# Reshaping a nanobody against gp18

The target was the Cyanophage baseplate Pam3 plug gp18 domain-containing protein from Bacillales.

Target sequence: MGRVIEIKKNMIPYRFEIVLCSELFSFLVDYNAVSDSFSVDLYKDQELIVSGEQLVYGSPLFADFSDTRLPSVDLIPCDEANNETVVTWSNLSESVFLFVVEKDGAL

Starting nanobody, numbered sequentially along the chain: QVQLVESGGGLVQAGGSLRLSCAASGFTVSSYLMAWYRQAPGKEREWVAAIFGPKDDTKYADSVKGRFTISRDNAKNTVYLQMNSLKPEDTAVYYCYVLLSEFYWGQGTQVTVSA

The predicted pose of the binder on its target:
């Protein structure tokens, strides 16, 4: 099983730190009950890099940004069993997880 | 055992079209998220498009939206990338990808778009 990032939805809004590509990042996770959607703010070295990035099923986080400070991974919300097509409160961390996809050319 | 084999690449003039194929074995393409990535010389691989779910929902990178179409044919266990209105900037090795218990890439197919 590839690496996943677990979102502890019952702690939202909260911040956590994680090492990606040998670099430390901080994520601030939030939830919007009106739209039933999740968002993240991405920090590196206490500097905000991306604000309000929405978790969108099947689409990598930060895909439209070209900032060199971004981690060299794709973070893709996905249901490995392929039964879901959207990210919701009820399915995040139940069937939908944030998968880490390596992007470097080592392979 | 999982295997992905890309084909359909080649040399094409700007404005032209190509259709890439990704023949899969060892799993059923309709049961998983399938994607295309590409890697231009000197750059990281970048996500291009994904197809998922029972109704073949699709997502595209902004740089290809409106020009590229991802699709799949379950009878042939094959994923396609229809590339229209090609630009020199689309020149890259294109890789098929499946998200399984581990990350799996094909060997890639070269697309070269000349001015």
């Amino acid at each position: 099983m590839g690496r996943v990032i677990e979102i502890k939805k019952n702690m939202i809004p909260y911040r956590f730190e994680i090492v990606l590509c040998s670099e430390l990042f901080s994520f601030l996770v939030d939830y919007n009950a009106v739209s039933d959607s999740f968002s993240v703010d991405l920090y590196k070295d206490q500097e905000l890099i991306v604000s309000g990035e929405q978790l969108v099923y099947g689409s990598p986080l930060f895909a439209d940004f070209s900032d060199t400070r971004l981690p060299s991974v794709d973070l893709i919300p996905c249901d490995e069993a392929n039964n879901e097509t959207v990210v919701t409160w009820s399915n995040l961390s139940e069937s939908v997880f944030l998968f880490v996809v390596e992007k470097d050319g080592a392979l | 055992q999982v295997q992905l084999v890309e084909s359909g690449g080649g040399l094409v003039q700007a404005g032209g079209s190509l259709r890439l194929s990704c023949a899969a074995s060892g799993f059923t393409v309709s049961s998983y998220l399938m994607a295309w990535y590409r890697q231009a010389p000197g750059k990281e691989r970048e996500w291009v498009a994904a197809i998922f779910g029972p109704k073949d929902d699709t997502k595209y990178a902004d740089s290809v939206k409106g020009r590229f179409t991802i699709s799949r044919d379950n009878a042939k266990n094959t994923v396609y990338l229809q590339m229209n209105s090609l630009k020199p900037e689309d020149t890259a090795v294109y890789y098929c990808y499946v998200l399984l218990s581990e990350f799996y890439w094909g060997q890639g197919t070269q697309v070269t778009v000349s001015a």

Every structure and binding effect described here was computed, not measured.

## 1. Positions 53 and 99

G to D at position 53, together with L to I at position 99, was predicted to weaken binding sharply. In the parent sequence, the backbone of G53 in CDR2 hydrogen-bonded to target N82, while L99 in CDR3 packed against target C78 and F99. The variant had no reliable pose, perhaps because a charge and a differently branched side chain fitted these sites poorly.

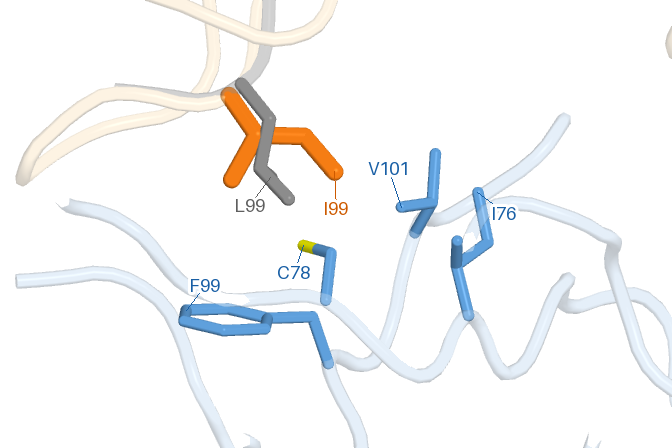
L to I at position 99 near target I76, C78, F99 and V101, with the old side chain gray, the new one orange and target residues blue. Dashes in these pictures mark polar contacts in a single prediction; some don't hold up in repeat predictions, and the text doesn't count them.

## 2. Positions 50 and 52

The calculation strongly disfavored A to P at position 50 with F to Y at position 52. Within CDR2, A50 had only grazed target G58, whereas F52 lay against target Y57, G58 and T85. No convincing complex emerged. Proline may have strained the backbone, or the added hydroxyl may have been awkward to accommodate.

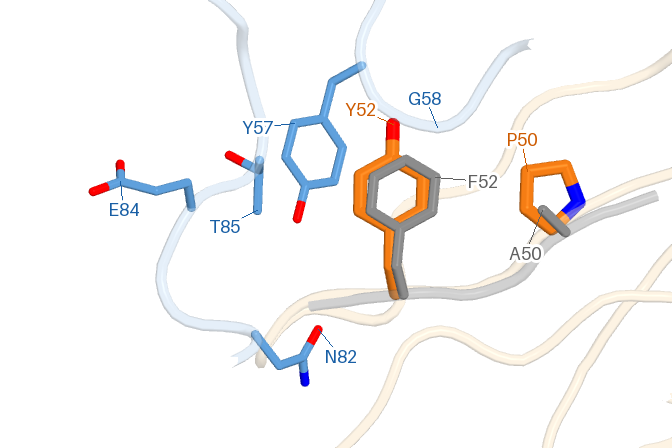
F to Y at position 52 and A to P at position 50, with target Y57, G58 and T85.

## 3. Positions 31 and 57

With S to T at position 31 and D to N at position 57, predicted affinity was lower. T31 in CDR1 made a backbone hydrogen bond to target N82, which serine had merely brushed, and N57 in CDR2 kept the packing on target T85. Elsewhere, binder E44 came close to target D104, and repulsion between these acids may have offset the new bond.

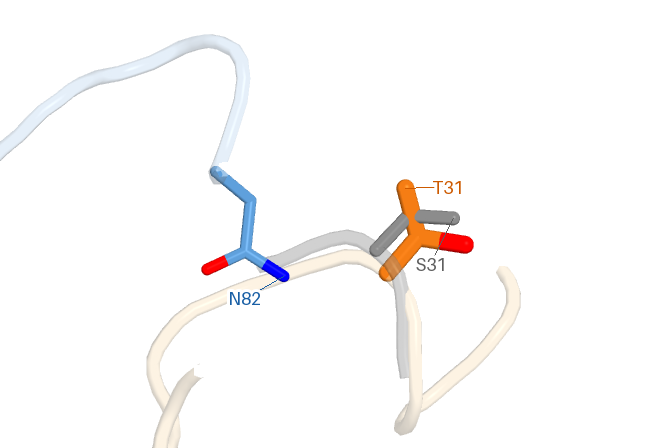
S to T at position 31 beside target N82.

## 4. Positions 50 and 101

A to H at position 50 plus S to H at position 101 was expected to give a much weaker binder. S101 in CDR3 had formed backbone-to-backbone hydrogen bonds with target M1 and G2. With histidine replacing both small residues, the nanobody could not be placed confidently, suggesting too little room at one or both sites.

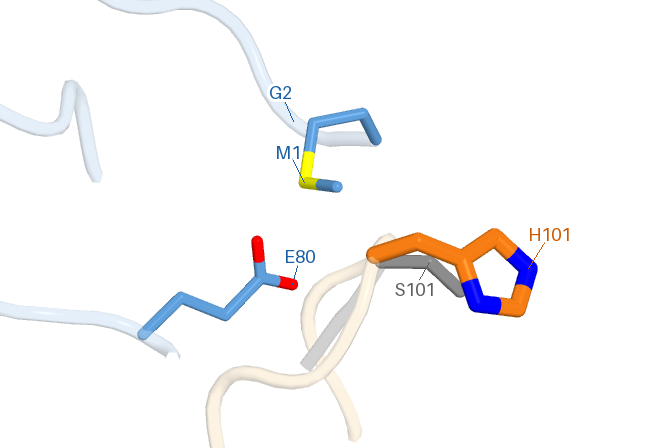
S to H at position 101, laid onto the parent's pose near target M1, G2 and E80.

## 5. Positions 52 and 99

The modelled interface deteriorated badly after F to L at position 52 and L to M at position 99. Both sites stayed hydrophobic, yet no dependable pose remained. The patch around target Y57 and the one around target C78 may require particular shapes as well as nonpolar surface.

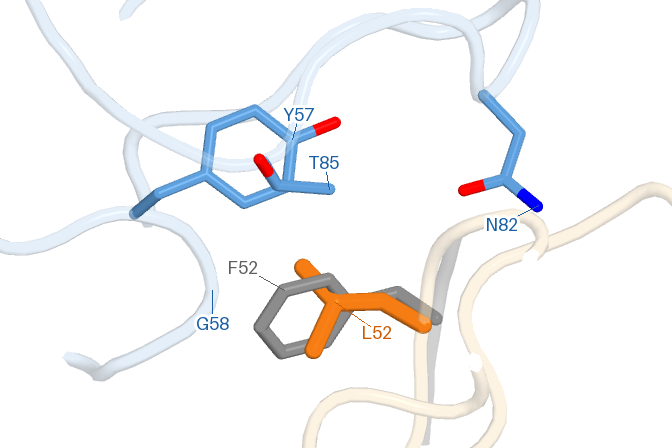
F to L at position 52 among target Y57, G58, N82 and T85.

## 6. Positions 101 and 102

S to G at position 101 and E to S at position 102 were together predicted to strengthen binding. G101 kept the backbone pairing with target G2, lost that with M1 and gained a backbone hydrogen bond to target E80. S102 lightly touched target G2, where glutamate had made no lasting contact. Glycine's flexibility may have helped CDR3 settle, as might removing a negative charge beside an acidic target. This variant became the parent sequence.

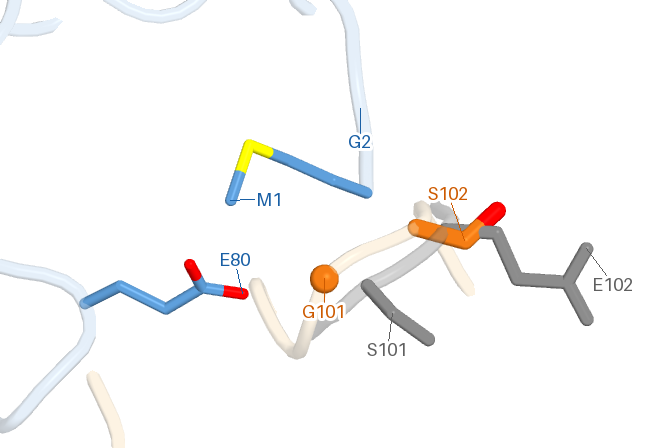
S to G at position 101 and E to S at position 102, with target M1, G2 and E80.

## 7. Positions 59 and 101

Predicted affinity was far lower with K to A at position 59 and G to R at position 101. K59 in CDR2 had rested on target V56, and G101 had bonded to target G2 and E80 through its backbone. The variant lacked a credible pose. Alanine probably could not reach V56, while arginine may have crowded the close backbone approach.

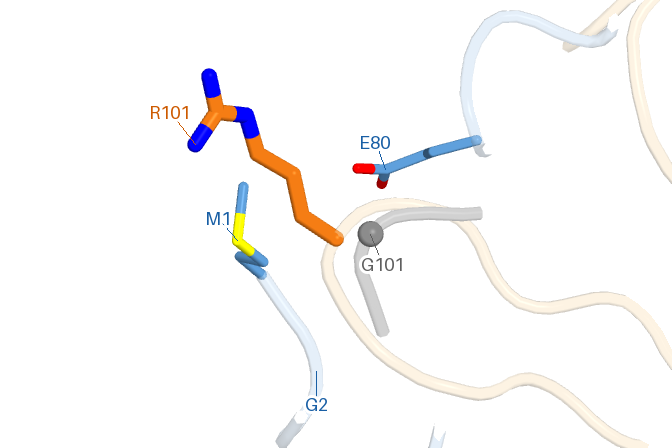
G to R at position 101, laid onto the parent's pose near target M1, G2 and E80.

## 8. Positions 52 and 57

Combining F to Y at position 52 with D to N at position 57 was heavily disfavored by the calculation. Both original residues had packed on target T85, and the variant's placement was uncertain. N57 had preserved that contact in variant 3, so suspicion fell more on tyrosine, though neither mutation was tested alone.

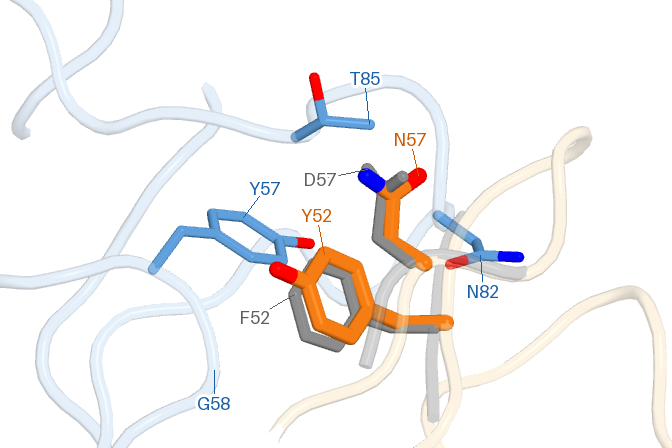
F to Y at position 52 and D to N at position 57, with target Y57, G58 and T85.

## 9. Positions 32 and 99

The modelled interface improved with Y to L at position 32 and L to F at position 99. L32 in CDR1 packed on target N82, which tyrosine had only skimmed. Binder F99 retained leucine's contacts with target C78 and F99, extended to D79 and E80, and hydrogen-bonded to N82 through its backbone. The broad ring plausibly covered this surface better.

Elsewhere, binder S30 and G53 lost their backbone hydrogen bonds to target N82 while L33 gained one, and F52 left target G58. Binder R45 bonded to the backbone of target G105, and binder F103 reached target I76. Both mutations passed into the parent sequence.

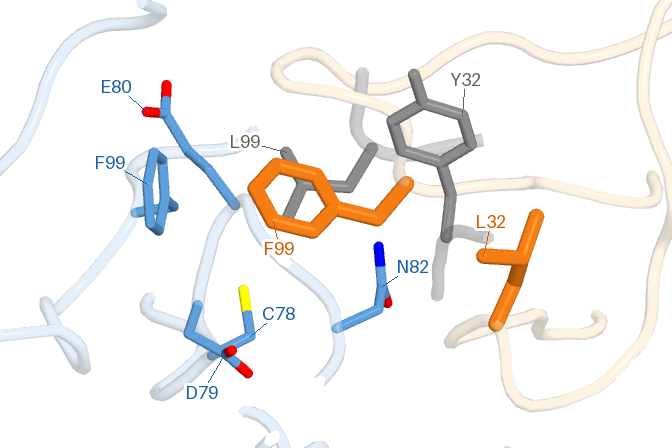
L to F at position 99 and Y to L at position 32, with target C78, D79, E80, N82 and F99.

## 10. Positions 97 and 103

Y to E at position 97 with F to Y at position 103 was predicted to weaken binding greatly. In CDR3, Y97 no longer had a consistent target contact, while F103 sat on target I76 and V101. No reliable complex was found. A charge and a hydroxyl may have been costly near this hydrophobic patch.

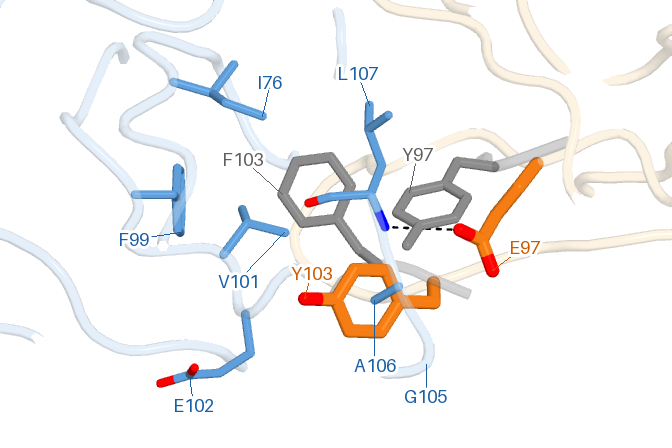
F to Y at position 103 and Y to E at position 97, with target I76, F99, V101 and L107.

## 11. Positions 52 and 99

A far weaker binder was expected from F to P at position 52 and F to R at position 99. P52 still touched target Y57 and T85, and binder P54 and K55 picked up contacts around T85. R99, however, lost the packing on target D79 and the bond to N82, while framework residues E44 and R45 lost their bonds to target S72 and G105. Nearby acids apparently did not make arginine an adequate substitute for the ring.

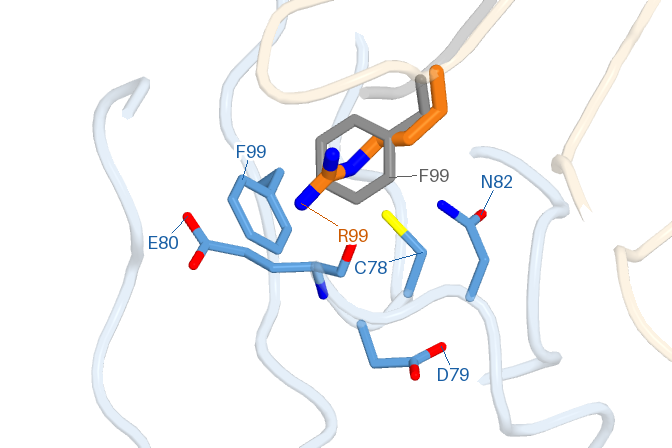
F to R at position 99 among target C78, D79, E80, N82 and F99.

## 12. Positions 52 and 59

Changing F to I at position 52 and K to S at position 59 made the modelled interface deteriorate severely. The original side chains had covered target Y57, T85 and V56. Their shorter replacements gave no trustworthy pose, possibly because too much CDR2 packing was removed.

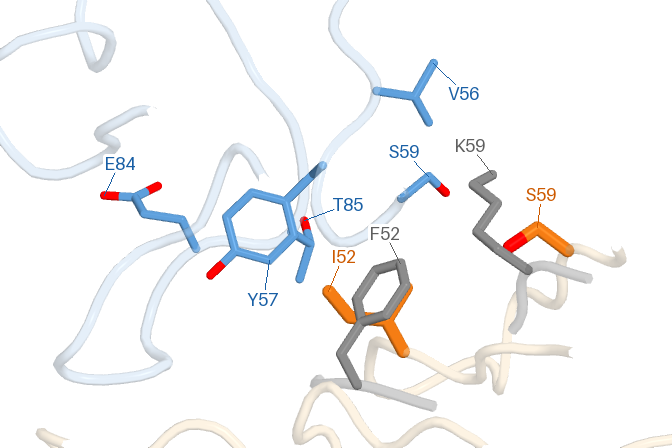
F to I at position 52 and K to S at position 59, with target V56, Y57 and T85.

## 13. Positions 33 and 53

For L to Q at position 33 and G to E at position 53, predicted affinity was much lower. L33 in CDR1 had packed on target G58 and C78 besides its backbone bond to N82, while G53 just reached target T85. The binding arrangement became uncertain. Glutamine may have been too polar for leucine's site, and glutamate unwelcome near target E84.

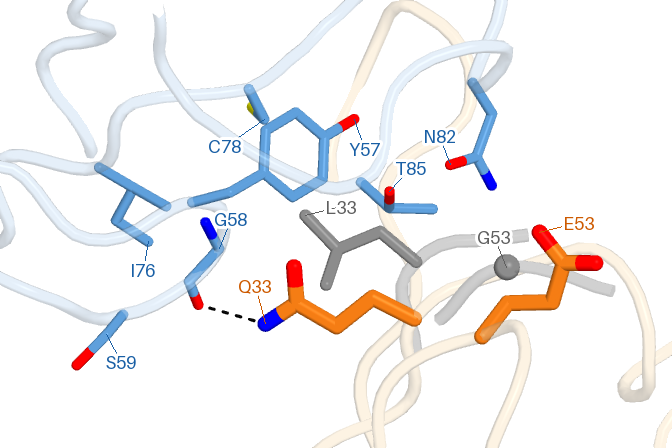
L to Q at position 33 and G to E at position 53, with target G58, C78, N82 and T85.

## 14. Positions 53 and 104

G to N at position 53 alongside Y to W at position 104 was disfavored by a wide margin in the calculation. N53 packed more fully on target T85, and W104 in CDR3 kept tyrosine's contact with target L107. Only the packing of binder E44 on target K103 disappeared, so the contacts did not explain so large a drop.

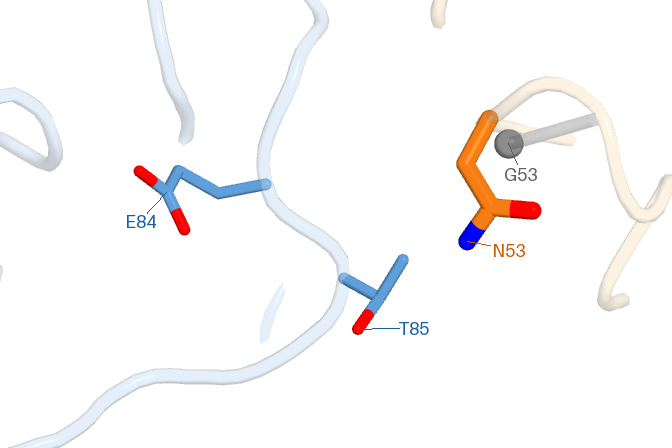
G to N at position 53 beside target E84 and T85.

## 15. Positions 32 and 99

L to K at position 32 with F to Y at position 99 was expected to make a weaker binder. K32 still packed on target N82, and Y99 kept the ring's packing partners but lost the backbone bond to N82. Binder E44 also lost its packing on target S72, and R45 its bond to target G105. The extra hydroxyl may have nudged the nanobody out of position.

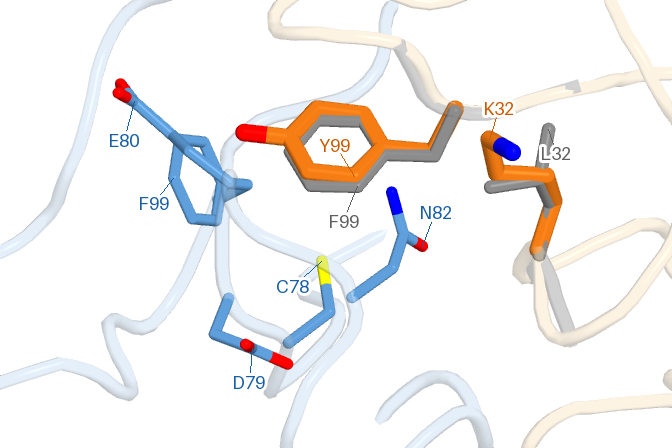
F to Y at position 99 and L to K at position 32, with target C78, D79, E80, N82 and F99.

## 16. Positions 32 and 52

Reverting L to Y at position 32 while changing F to Y at position 52 was predicted to weaken binding considerably. Y52 added a hydrogen bond to the backbone of target Y57, and binder G53 and G101 regained bonds to target N82 and G2, respectively. But Y32 only grazed N82, L33 lost its hold on target G58 and N82, and E44 stopped packing on target S72. The new bonds seemingly could not compensate for a looser CDR1.

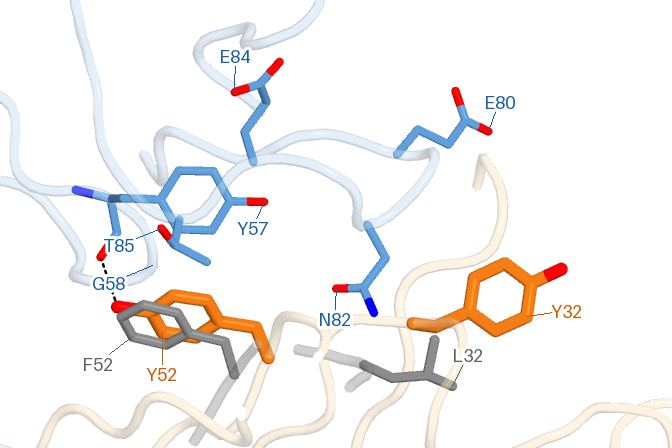
F to Y at position 52 and L to Y at position 32, with target Y57, E80, N82 and T85.

## 17. Positions 33 and 50

The calculation firmly disfavored L to Y at position 33 paired with A to R at position 50. Both original residues had faced target G58, and the variant had no well-defined pose. Two larger side chains probably overfilled this shared space.

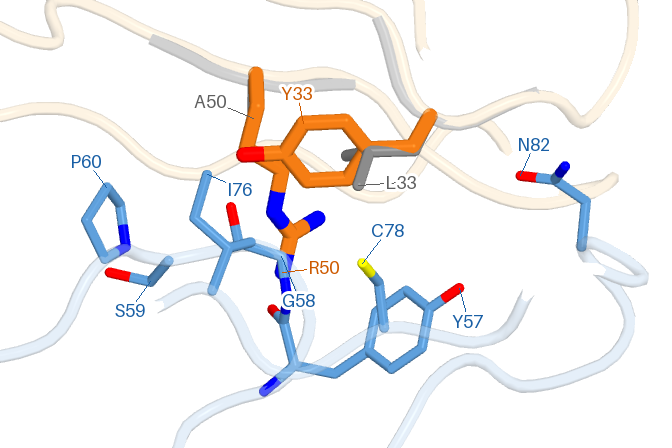
L to Y at position 33 and A to R at position 50, laid onto the parent's pose near target G58, P60 and C78.

## 18. Positions 33 and 101

L to S at position 33 and G to T at position 101 left predicted affinity far lower. No confident placement survived. Serine likely could not replace leucine's packing on target G58 and C78. G101 only lightly touched target M1, G2 and E80 in this parent, but branched threonine may have restricted the loop.

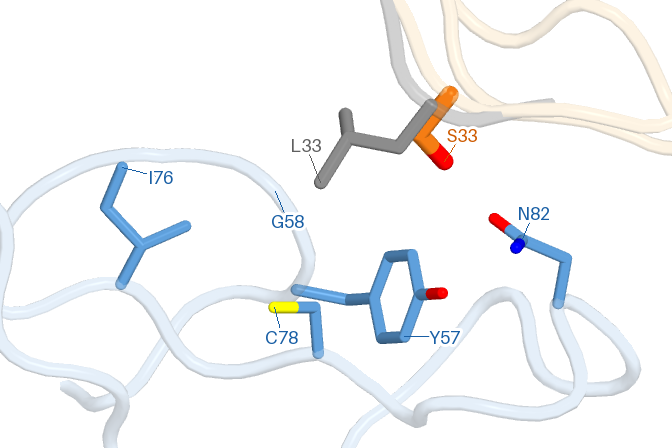
L to S at position 33, laid onto the parent's pose near target G58, I76, C78 and N82.

## 19. Positions 31 and 32

With S to G at position 31 and L to K at position 32, predicted affinity was higher. G31 still brushed target N82 and K32 still packed on it, while binder R45 gained a backbone-to-backbone hydrogen bond with target K103. The local contacts did not explain the gain, although glycine's flexibility or lysine's charge near an acidic loop may have helped. K32's presence here also hinted that Y99 was the liability in variant 15. Both mutations were kept.

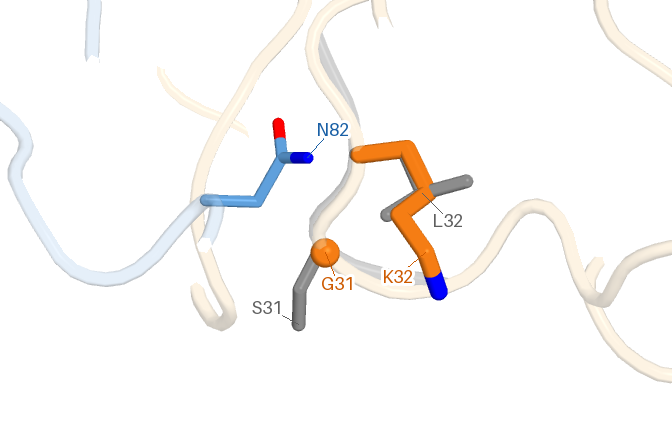
L to K at position 32 and S to G at position 31 beside target N82.

## What the target wants

Variant 19 was the best design overall, with a confidently modelled interface and much higher predicted affinity than the start. It carried G31, K32, F99, G101 and S102.

Final sequence: QVQLVESGGGLVQAGGSLRLSCAASGFTVSGKLMAWYRQAPGKEREWVAAIFGPKDDTKYADSVKGRFTISRDNAKNTVYLQMNSLKPEDTAVYYCYVFLGSFYWGQGTQVTVSA

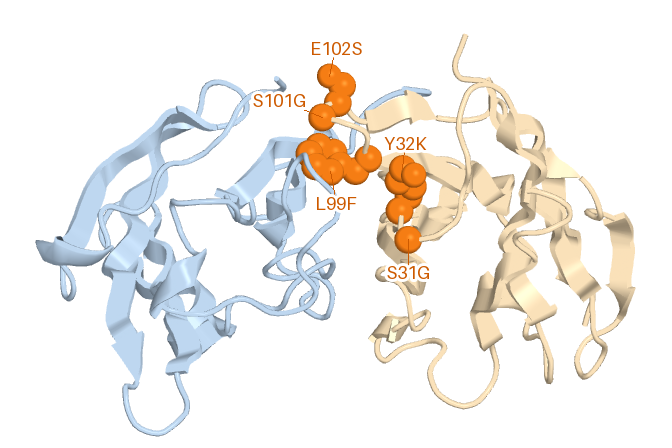
The final complex, with the target pale blue, the binder pale orange and side chains that differ from the start as orange spheres.

The predictions favor a hydrophobic center on the binder: leucine at 33 against target G58 and C78, and phenylalanine at 52 against target Y57 and T85, at 99 across target C78 to E80 and F99, and at 103 against target I76, F99 and V101. Around it, they favor small residues, namely alanine at 50 and glycine at 53 and 101, the last pairing with the backbone of target G2. Leucine or lysine suited position 32 beside target N82, and lysine suited position 59 on target V56.

The unmutated framework also carried the modelled interface. Binder Y37 hydrogen-bonded to target D74, E44 formed a salt bridge with target K103, and R45 paired with that residue's backbone. Binder W47 packed on target P60 and A63, and W105 on target V101 and L107.

Because mutations always came in pairs, individual preferences remain inferences. Still, the predictions argue against enlarging positions 50, 53 or 101, replacing L33, shortening K59, or exchanging the phenylalanines at 52, 99 and 103, even for tyrosine.